Designing a minibinder against sigma-70

The target is RNA polymerase subunit sigma-70 from Pseudomonadota, a factor that directs the polymerase to promoters. The sequence shown may cover just one domain.

Target sequence: MPSQSEQEVRKGLPALLPRMWRYSLVLSKKRDIADDLTQSGAERALNKASQYQSGTRLDAWTFSIISSIWKNQLRSDSVRRGQGVQSVDEVELEAVGSDSETNIFGVQVLNLVMKLPSEQKDVVFLVYVEGYSYKEAASVLDIPIGTVMSRLAAGRKKINEAVNATSTTKQGGL

The site is mostly helical, with aromatic and aliphatic side chains among polar ones. The binder is a helical protein of 73 residues.

Starting design: SEEEEELKEIKEVLEFAKEVLNFIKLLGGNTSNPKVKEKIRRAIKAAKKAKKKYKSEYDDEFKSYIKRLEKYL

Modelled complex:
Amino acid sequence: MPSQSEQEVRKGLPALLPRMWRYSLVLSKKRDIADDLTQSGAERALNKASQYQSGTRLDAWTFSIISSIWKNQLRSDSVRRGQGVQSVDEVELEAVGSDSETNIFGVQVLNLVMKLPSEQKDVVFLVYVEGYSYKEAASVLDIPIGTVMSRLAAGRKKINEAVNATSTTKQGGL
Amino acid sequence: SEEEEELKEIKEVLEFAKEVLNFIKLLGGNTSNPKVKEKIRRAIKAAKKAKKKYKSEYDDEFKSYIKRLEKYL
Repeated sequence: MPSQSEQEVRKGLPALLPRMWRYSLVLSKKRDIADDLTQSGAERALNKASQYQSGTRLDAWTFSIISSIWKNQLRSDSVRRGQGVQSVDEVELEAVGSDSETNIFGVQVLNLVMKLPSEQKDVVFLVYVEGYSYKEAASVLDIPIGTVMSRLAAGRKKINEAVNATSTTKQGGL
Repeated sequence: SEEEEELKEIKEVLEFAKEVLNFIKLLGGNTSNPKVKEKIRRAIKAAKKAKKKYKSEYDDEFKSYIKRLEKYL
């Protein structure tokens, strides 16, 4: 009989897949890598479901799994032979013209976040896209809370510069 | 169904308001940019329209988001 933790993971995981994919895209900046990372994250969550602590945030737990897988990939030369994180290979999302206001705005914000340096974008995504507390983001990323705070400050500065620097770009930041 | 469509629209409008508030926090409360103010106005307008149209169990949540967003205009 599956444990309560296993039941919660199996029940909750399908609804999390789109959010897991967006996080994976922010980390990798490439759709094919994001697809693979999301699938690997989901498979690991199912395989390790008994380790999920019932009653805690399932989404935070799945994002921590994705973060762990991504960190391991960065340590090996299989991180796409050095091309996976270069700005030349970056994906820029486009909203479909019939999309809702939240989808259009969400795409615009994700594109801004994806342009941040690698060390800032995961923290900014978790805190300001997903709404995590500093403590929750620190736990997900397995970094000190002081590091979360400094990376957020740097990312915030860059986003403000991007939003206010030009009105002549195609997207104008927003 | 009609109830499913109503709930979907309510949640989309609430999510839009939430995303705009989170973006304001990312900007450190700096909403002087006219394009940012326009997003705030659109989120408020959508929330007021949905609140009036549906009169749902989400009424207090709409009121809360509208109040929070109006601070930044």

At the outset, the binder's first helix lays Phe16, Glu19, Val20 and Phe23 against target Phe105, and Lys25 and Leu26 against target Tyr128. A loop and the second helix add further contacts. Every structure and binding verdict here comes from computation rather than measurement.

Step 1. Problem: Would the Lys18→Arg + Asn22→Leu variant outcompete the starting design for the target? Solution: Yes, it is predicted to, and it becomes the running best. In the first helix, Lys18 has no stable partner, whereas Arg18 hydrogen-bonds to the backbone of target Glu130. Asn22 only grazes target Tyr128 and Val129, whereas Leu22 rests against Tyr128 and Gly131. Binder Asn30 also gains a backbone hydrogen bond to target Asn164. Both the polar link and the nonpolar cover may help, but their shares cannot be separated.

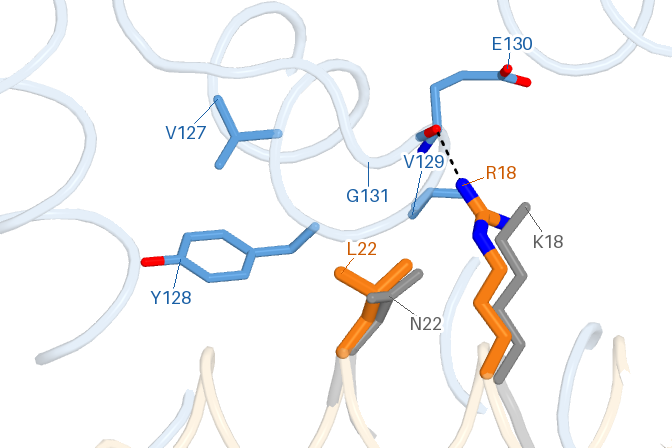
Lys18→Arg + Asn22→Leu near target Tyr128, Glu130 and Gly131, with old side chains gray, new ones orange and target residues blue. These views use one predicted model apiece and draw its polar contacts as dashes; the text follows the consensus of the predictions, so the two can differ.

Step 2. Problem: What does Arg42→Ile do to affinity for the target? Solution: It leaves predicted affinity about the same, so the running best stands. Arg42, in the second helix, forms a salt bridge with target Glu101, and isoleucine simply leans on that residue. The charge pair seems to add little, perhaps because water competes for it.

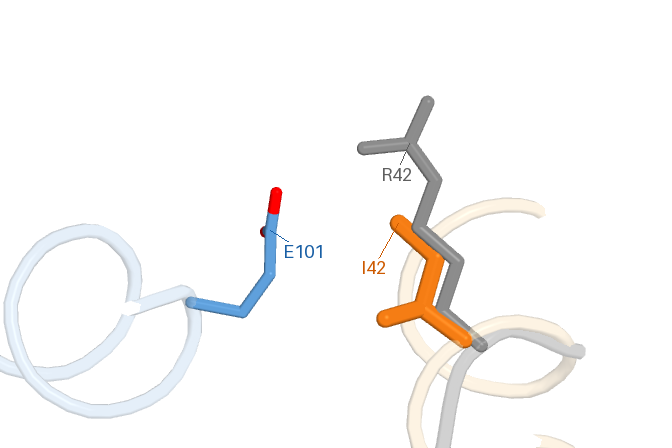
Arg42→Ile beside target Glu101.

Step 3. Problem: Would Leu22→Asn + Phe23→Ala move this binder forward or backward? Solution: Far backward in predicted binding, and the pair is dropped. In the running best, Leu22 meets target Tyr128 and Gly131, while Phe23 nestles among target Phe105, Val109, Leu112 and Leu174. The variant cannot be placed reliably on the target. Losing so much nonpolar surface is a likely cause, though neither substitution is tested alone.

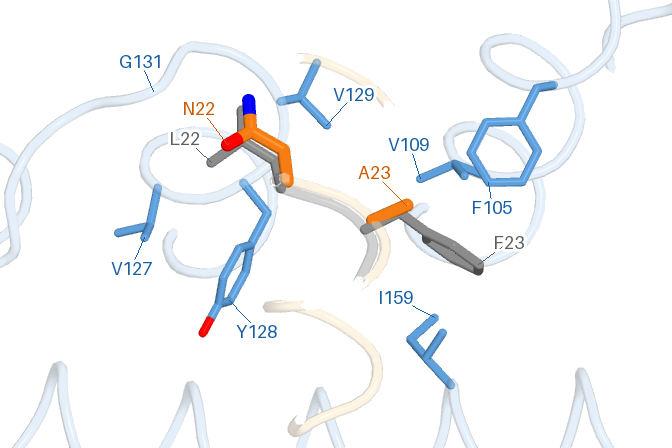
Leu22→Asn + Phe23→Ala near target Phe105, Val109, Tyr128 and Gly131.

Step 4. Problem: True or false: relative to the running best, Lys39→Tyr would favor binding. Solution: True, by prediction, and Tyr39 joins Arg18 and Leu22 in the running best. Lys39, in the second helix, lies against target Phe105. Tyrosine keeps that contact, reaches target Gln108 and Leu174, and hydrogen-bonds to Gln108. A ring tipped with a hydroxyl plausibly suits this partly polar patch. Elsewhere, a backbone hydrogen bond forms between binder Leu26 and target Arg156, while the one between binder Asn30 and target Asn164 disappears.

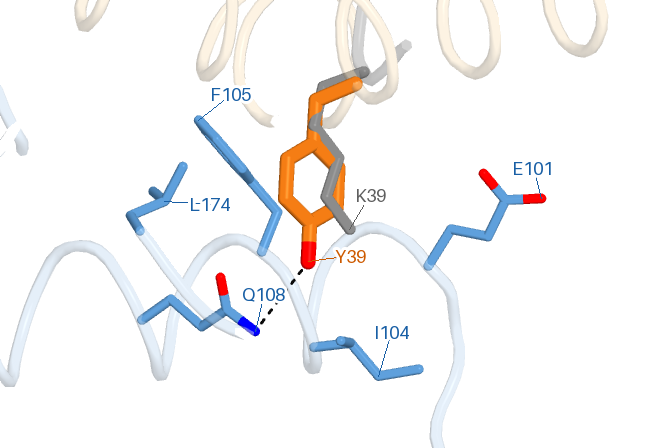
Lys39→Tyr near target Phe105, Gln108 and Leu174.

Step 5. Problem: Would the Leu27→Ser + Arg42→Gly variant outcompete the running best? Solution: No, it is expected to lose badly. Before the change, Leu27 sits against target Asn160 and Val163, and Arg42 against target Glu101. Afterward, no trustworthy arrangement emerges. Serine offers less nonpolar surface and glycine tends to loosen helices, so either could be responsible.

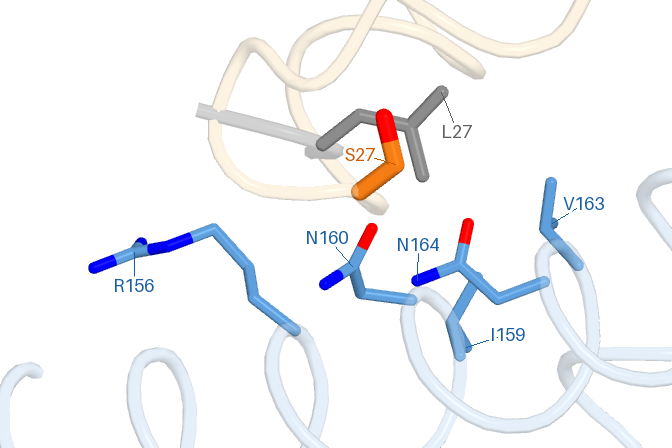
Leu27→Ser near target Asn160 and Val163.

Step 6. Problem: Please excuse the basic question, but what does Glu15→Gln + Arg18→Trp do to affinity? Solution: It sharply reduces predicted affinity. Glu15 only brushes target Thr102, while Arg18 bonds to the backbone of target Glu130. The variant's position on the target is uncertain, so its contacts are unknown. A bulky tryptophan may be unable to copy arginine's flexible reach, although this pair does not isolate that effect.

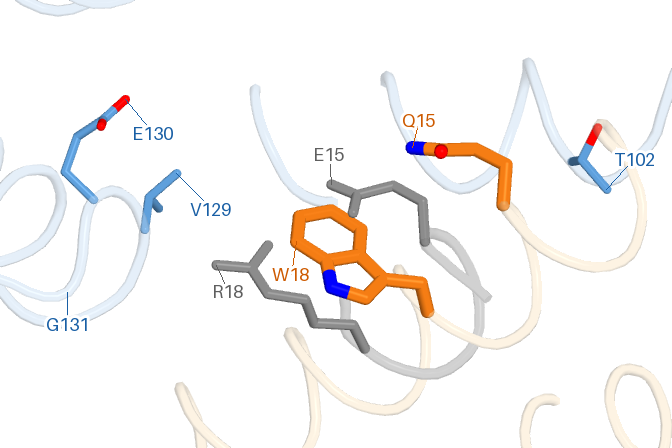
Glu15→Gln + Arg18→Trp near target Thr102 and Glu130.

Step 7. Problem: Would Arg18→Gly + Leu22→Phe be a step backward for this binder? Solution: Yes, modelled binding worsens greatly. The running best uses Arg18 to bond with target Glu130 and Leu22 to cover target Tyr128 and Gly131, and the variant finds no dependable fit. Glycine removes the bonding side chain and may weaken the helix, while phenylalanine may be too large for leucine's place.

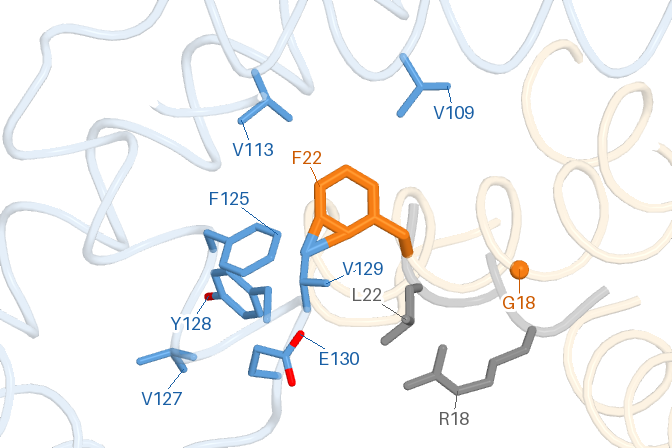
Arg18→Gly + Leu22→Phe near target Tyr128, Val129 and Glu130.

Step 8. Problem: True or false: relative to the running best, Leu26→Asp would favor binding. Solution: False; it is predicted to disfavor binding strongly. Leu26 lies among target Val124, Tyr128, Arg156 and Ile159, with a backbone hydrogen bond to Arg156. The aspartate variant yields no convincing complex. Burying a negative charge in this largely nonpolar pocket probably costs more than the nearby arginine could repay.

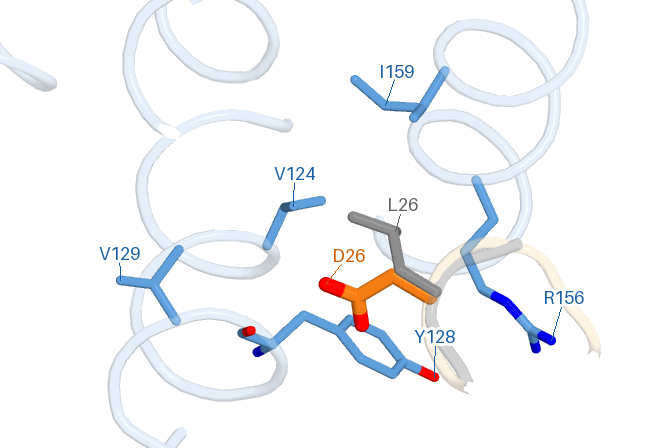
Leu26→Asp laid onto the earlier design's pose, near target Val124, Tyr128, Arg156 and Ile159.

Step 9. Problem: Would the Val20→Thr variant outcompete the running best? Solution: No, the prediction has it losing by a wide margin. Both side chains touch target Phe105. However, binder Glu19 trades its hydrogen bond to target Thr102 for a salt bridge with target Arg22, and binder Leu26 loses its backbone bond to target Arg156. Threonine has nearly valine's shape, which suggests that the trouble is a hydroxyl in a nonpolar setting.

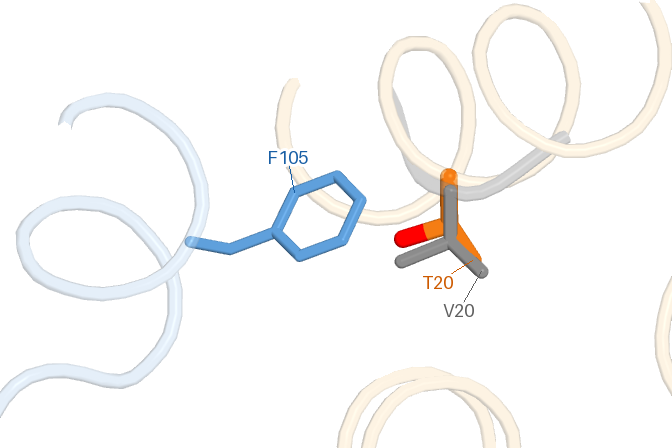
Val20→Thr beside target Phe105.

Step 10. Problem: What does Glu15→Leu do to affinity for the target? Solution: It leaves computed affinity roughly unchanged and is not kept. Leucine settles against target Thr102, which glutamate only skims. Binder Glu12 gains a backbone hydrogen bond to Thr102, and binder Asn30 gains contact and a backbone bond with target Asn164. Binder Glu19 loses its bond to Thr102, so gains and losses may cancel.

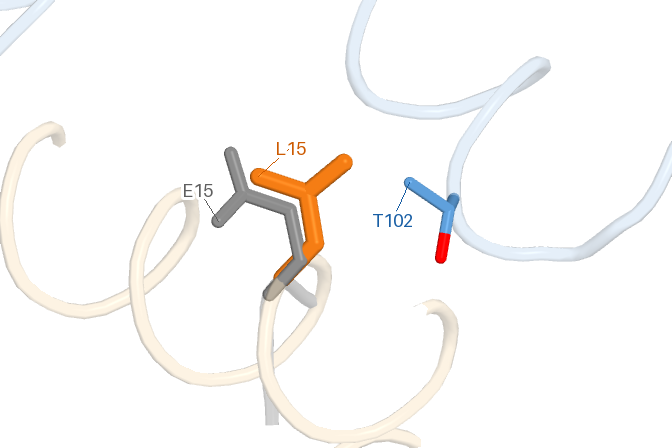
Glu15→Leu beside target Thr102.

Step 11. Problem: Would Glu15→Ala be a step backward for this binder? Solution: No, the prediction is more like standing still, and Glu15 stays. Alanine, like glutamate, scarcely reaches target Thr102, which again gains a backbone bond from binder Glu12 and loses its bond from binder Glu19. Position 15 appears tolerant, hinting that tryptophan is the larger problem in step 6.

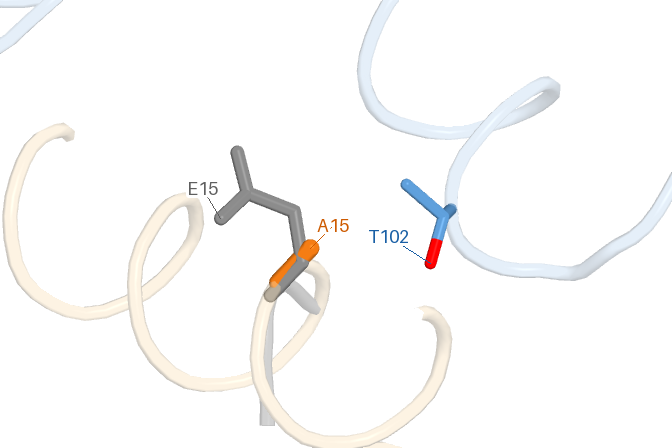
Glu15→Ala beside target Thr102.

Step 12. Problem: True or false: relative to the running best, Phe16→Trp would favor binding. Solution: False; it is expected to disfavor binding. Phe16 spans target Glu101, Thr102 and Phe105, but tryptophan misses Phe105. Binder Glu19 also loses its contacts with Thr102 and Phe105, and binder Tyr39 parts from target Leu174. The larger ring seems to shift the fit, and new contacts from binder Asn30 and Asn33 to target Asn164 and Gln171, respectively, apparently do not compensate.

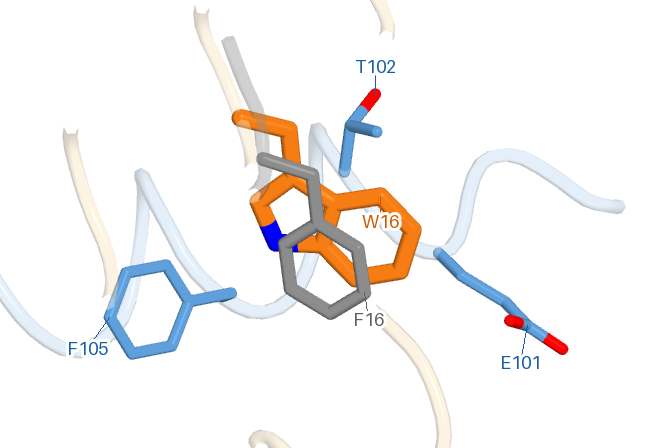
Phe16→Trp near target Glu101, Thr102 and Phe105.

Step 13. Problem: Would the Val36→Ser variant outcompete the running best? Solution: No, it is predicted to lose. Val36, in the second helix, lightly touches target Val163 and Leu174. Serine makes no lasting contact, and binder Leu26 comes away from target Val124. Valine's faint contacts hardly explain the result, so it may also brace the binder's helices.

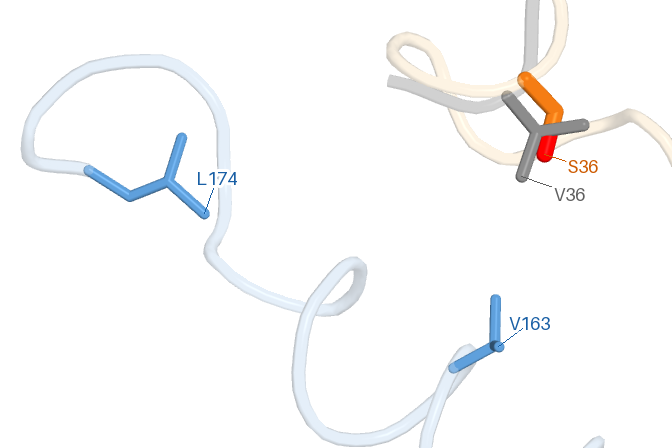
Val36→Ser near target Val163 and Leu174.

Step 14. Problem: What does Glu15→Pro + Leu27→Ile do to affinity? Solution: It greatly reduces modelled affinity. Proline gives up glutamate's marginal contact with target Thr102, and binder Glu19 loses its hydrogen bond there. Ile27 keeps leucine's contact with target Asn160 but not with Val163. Proline may distort the first helix in a way that leucine and alanine do not, and isoleucine's branching may shorten its reach. Neither can be singled out.

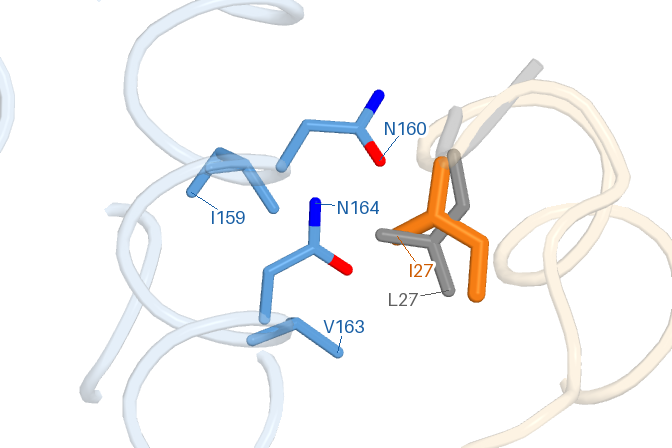
Leu27→Ile near target Asn160 and Val163.

Step 15. Problem: Would Leu22→Met + Lys25→Pro move this binder forward or backward? Solution: Backward, with far weaker predicted binding. Leu22 normally covers target Tyr128 and Gly131, while Lys25 lies along Tyr128 and makes a backbone hydrogen bond to target Arg156. The variant has no well-defined placement. Proline could disrupt the helix and methionine could fit less snugly, but their effects are not separated.

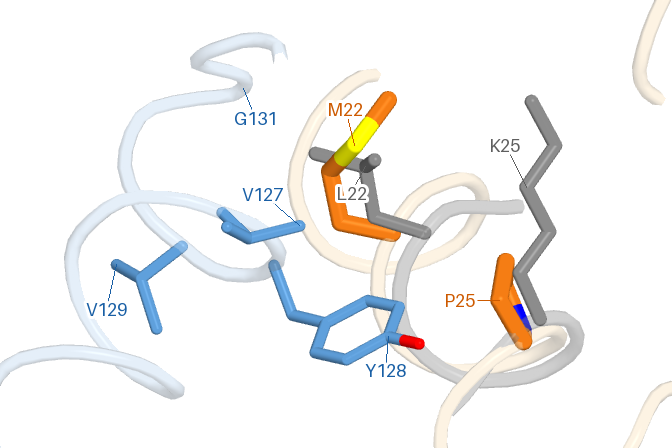
Leu22→Met + Lys25→Pro near target Tyr128 and Gly131.

The best design overall comes from step 4 and carries Lys18→Arg + Asn22→Leu + Lys39→Tyr. It is predicted to bind far better than the start, and its interface is modelled with confidence.

Final design: SEEEEELKEIKEVLEFAREVLLFIKLLGGNTSNPKVKEYIRRAIKAAKKAKKKYKSEYDDEFKSYIKRLEKYL

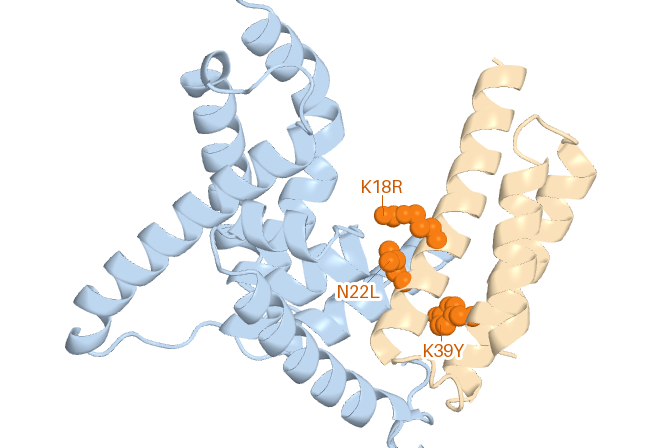
The final complex, with the target pale blue, the binder pale orange and the side chains that differ from the start as orange spheres.

The predictions favor a binder with a closely fitted nonpolar helical face. Binder Phe16, Val20 and Phe23 gather around target Phe105, joined by Tyr39, which offers both a ring and a hydrogen bond to target Gln108. Binder Leu22, Lys25 and Leu26 cover target Tyr128, and binder Leu27 reaches target Val163. Arg18, favored together with Leu22, supplies a hydrogen bond to the backbone of target Glu130.

Other binder positions look freer: 15 accepts glutamate, leucine or alanine, and 42 accepts arginine or isoleucine. The predictions argue against polar replacements at 20, 26 and 36, and against a larger ring at 16. With less certainty, because the evidence comes from paired substitutions, they also discourage trimming Phe23 or Leu27, putting large aromatics at 18 or 22, and placing glycine or proline in the contacting helices.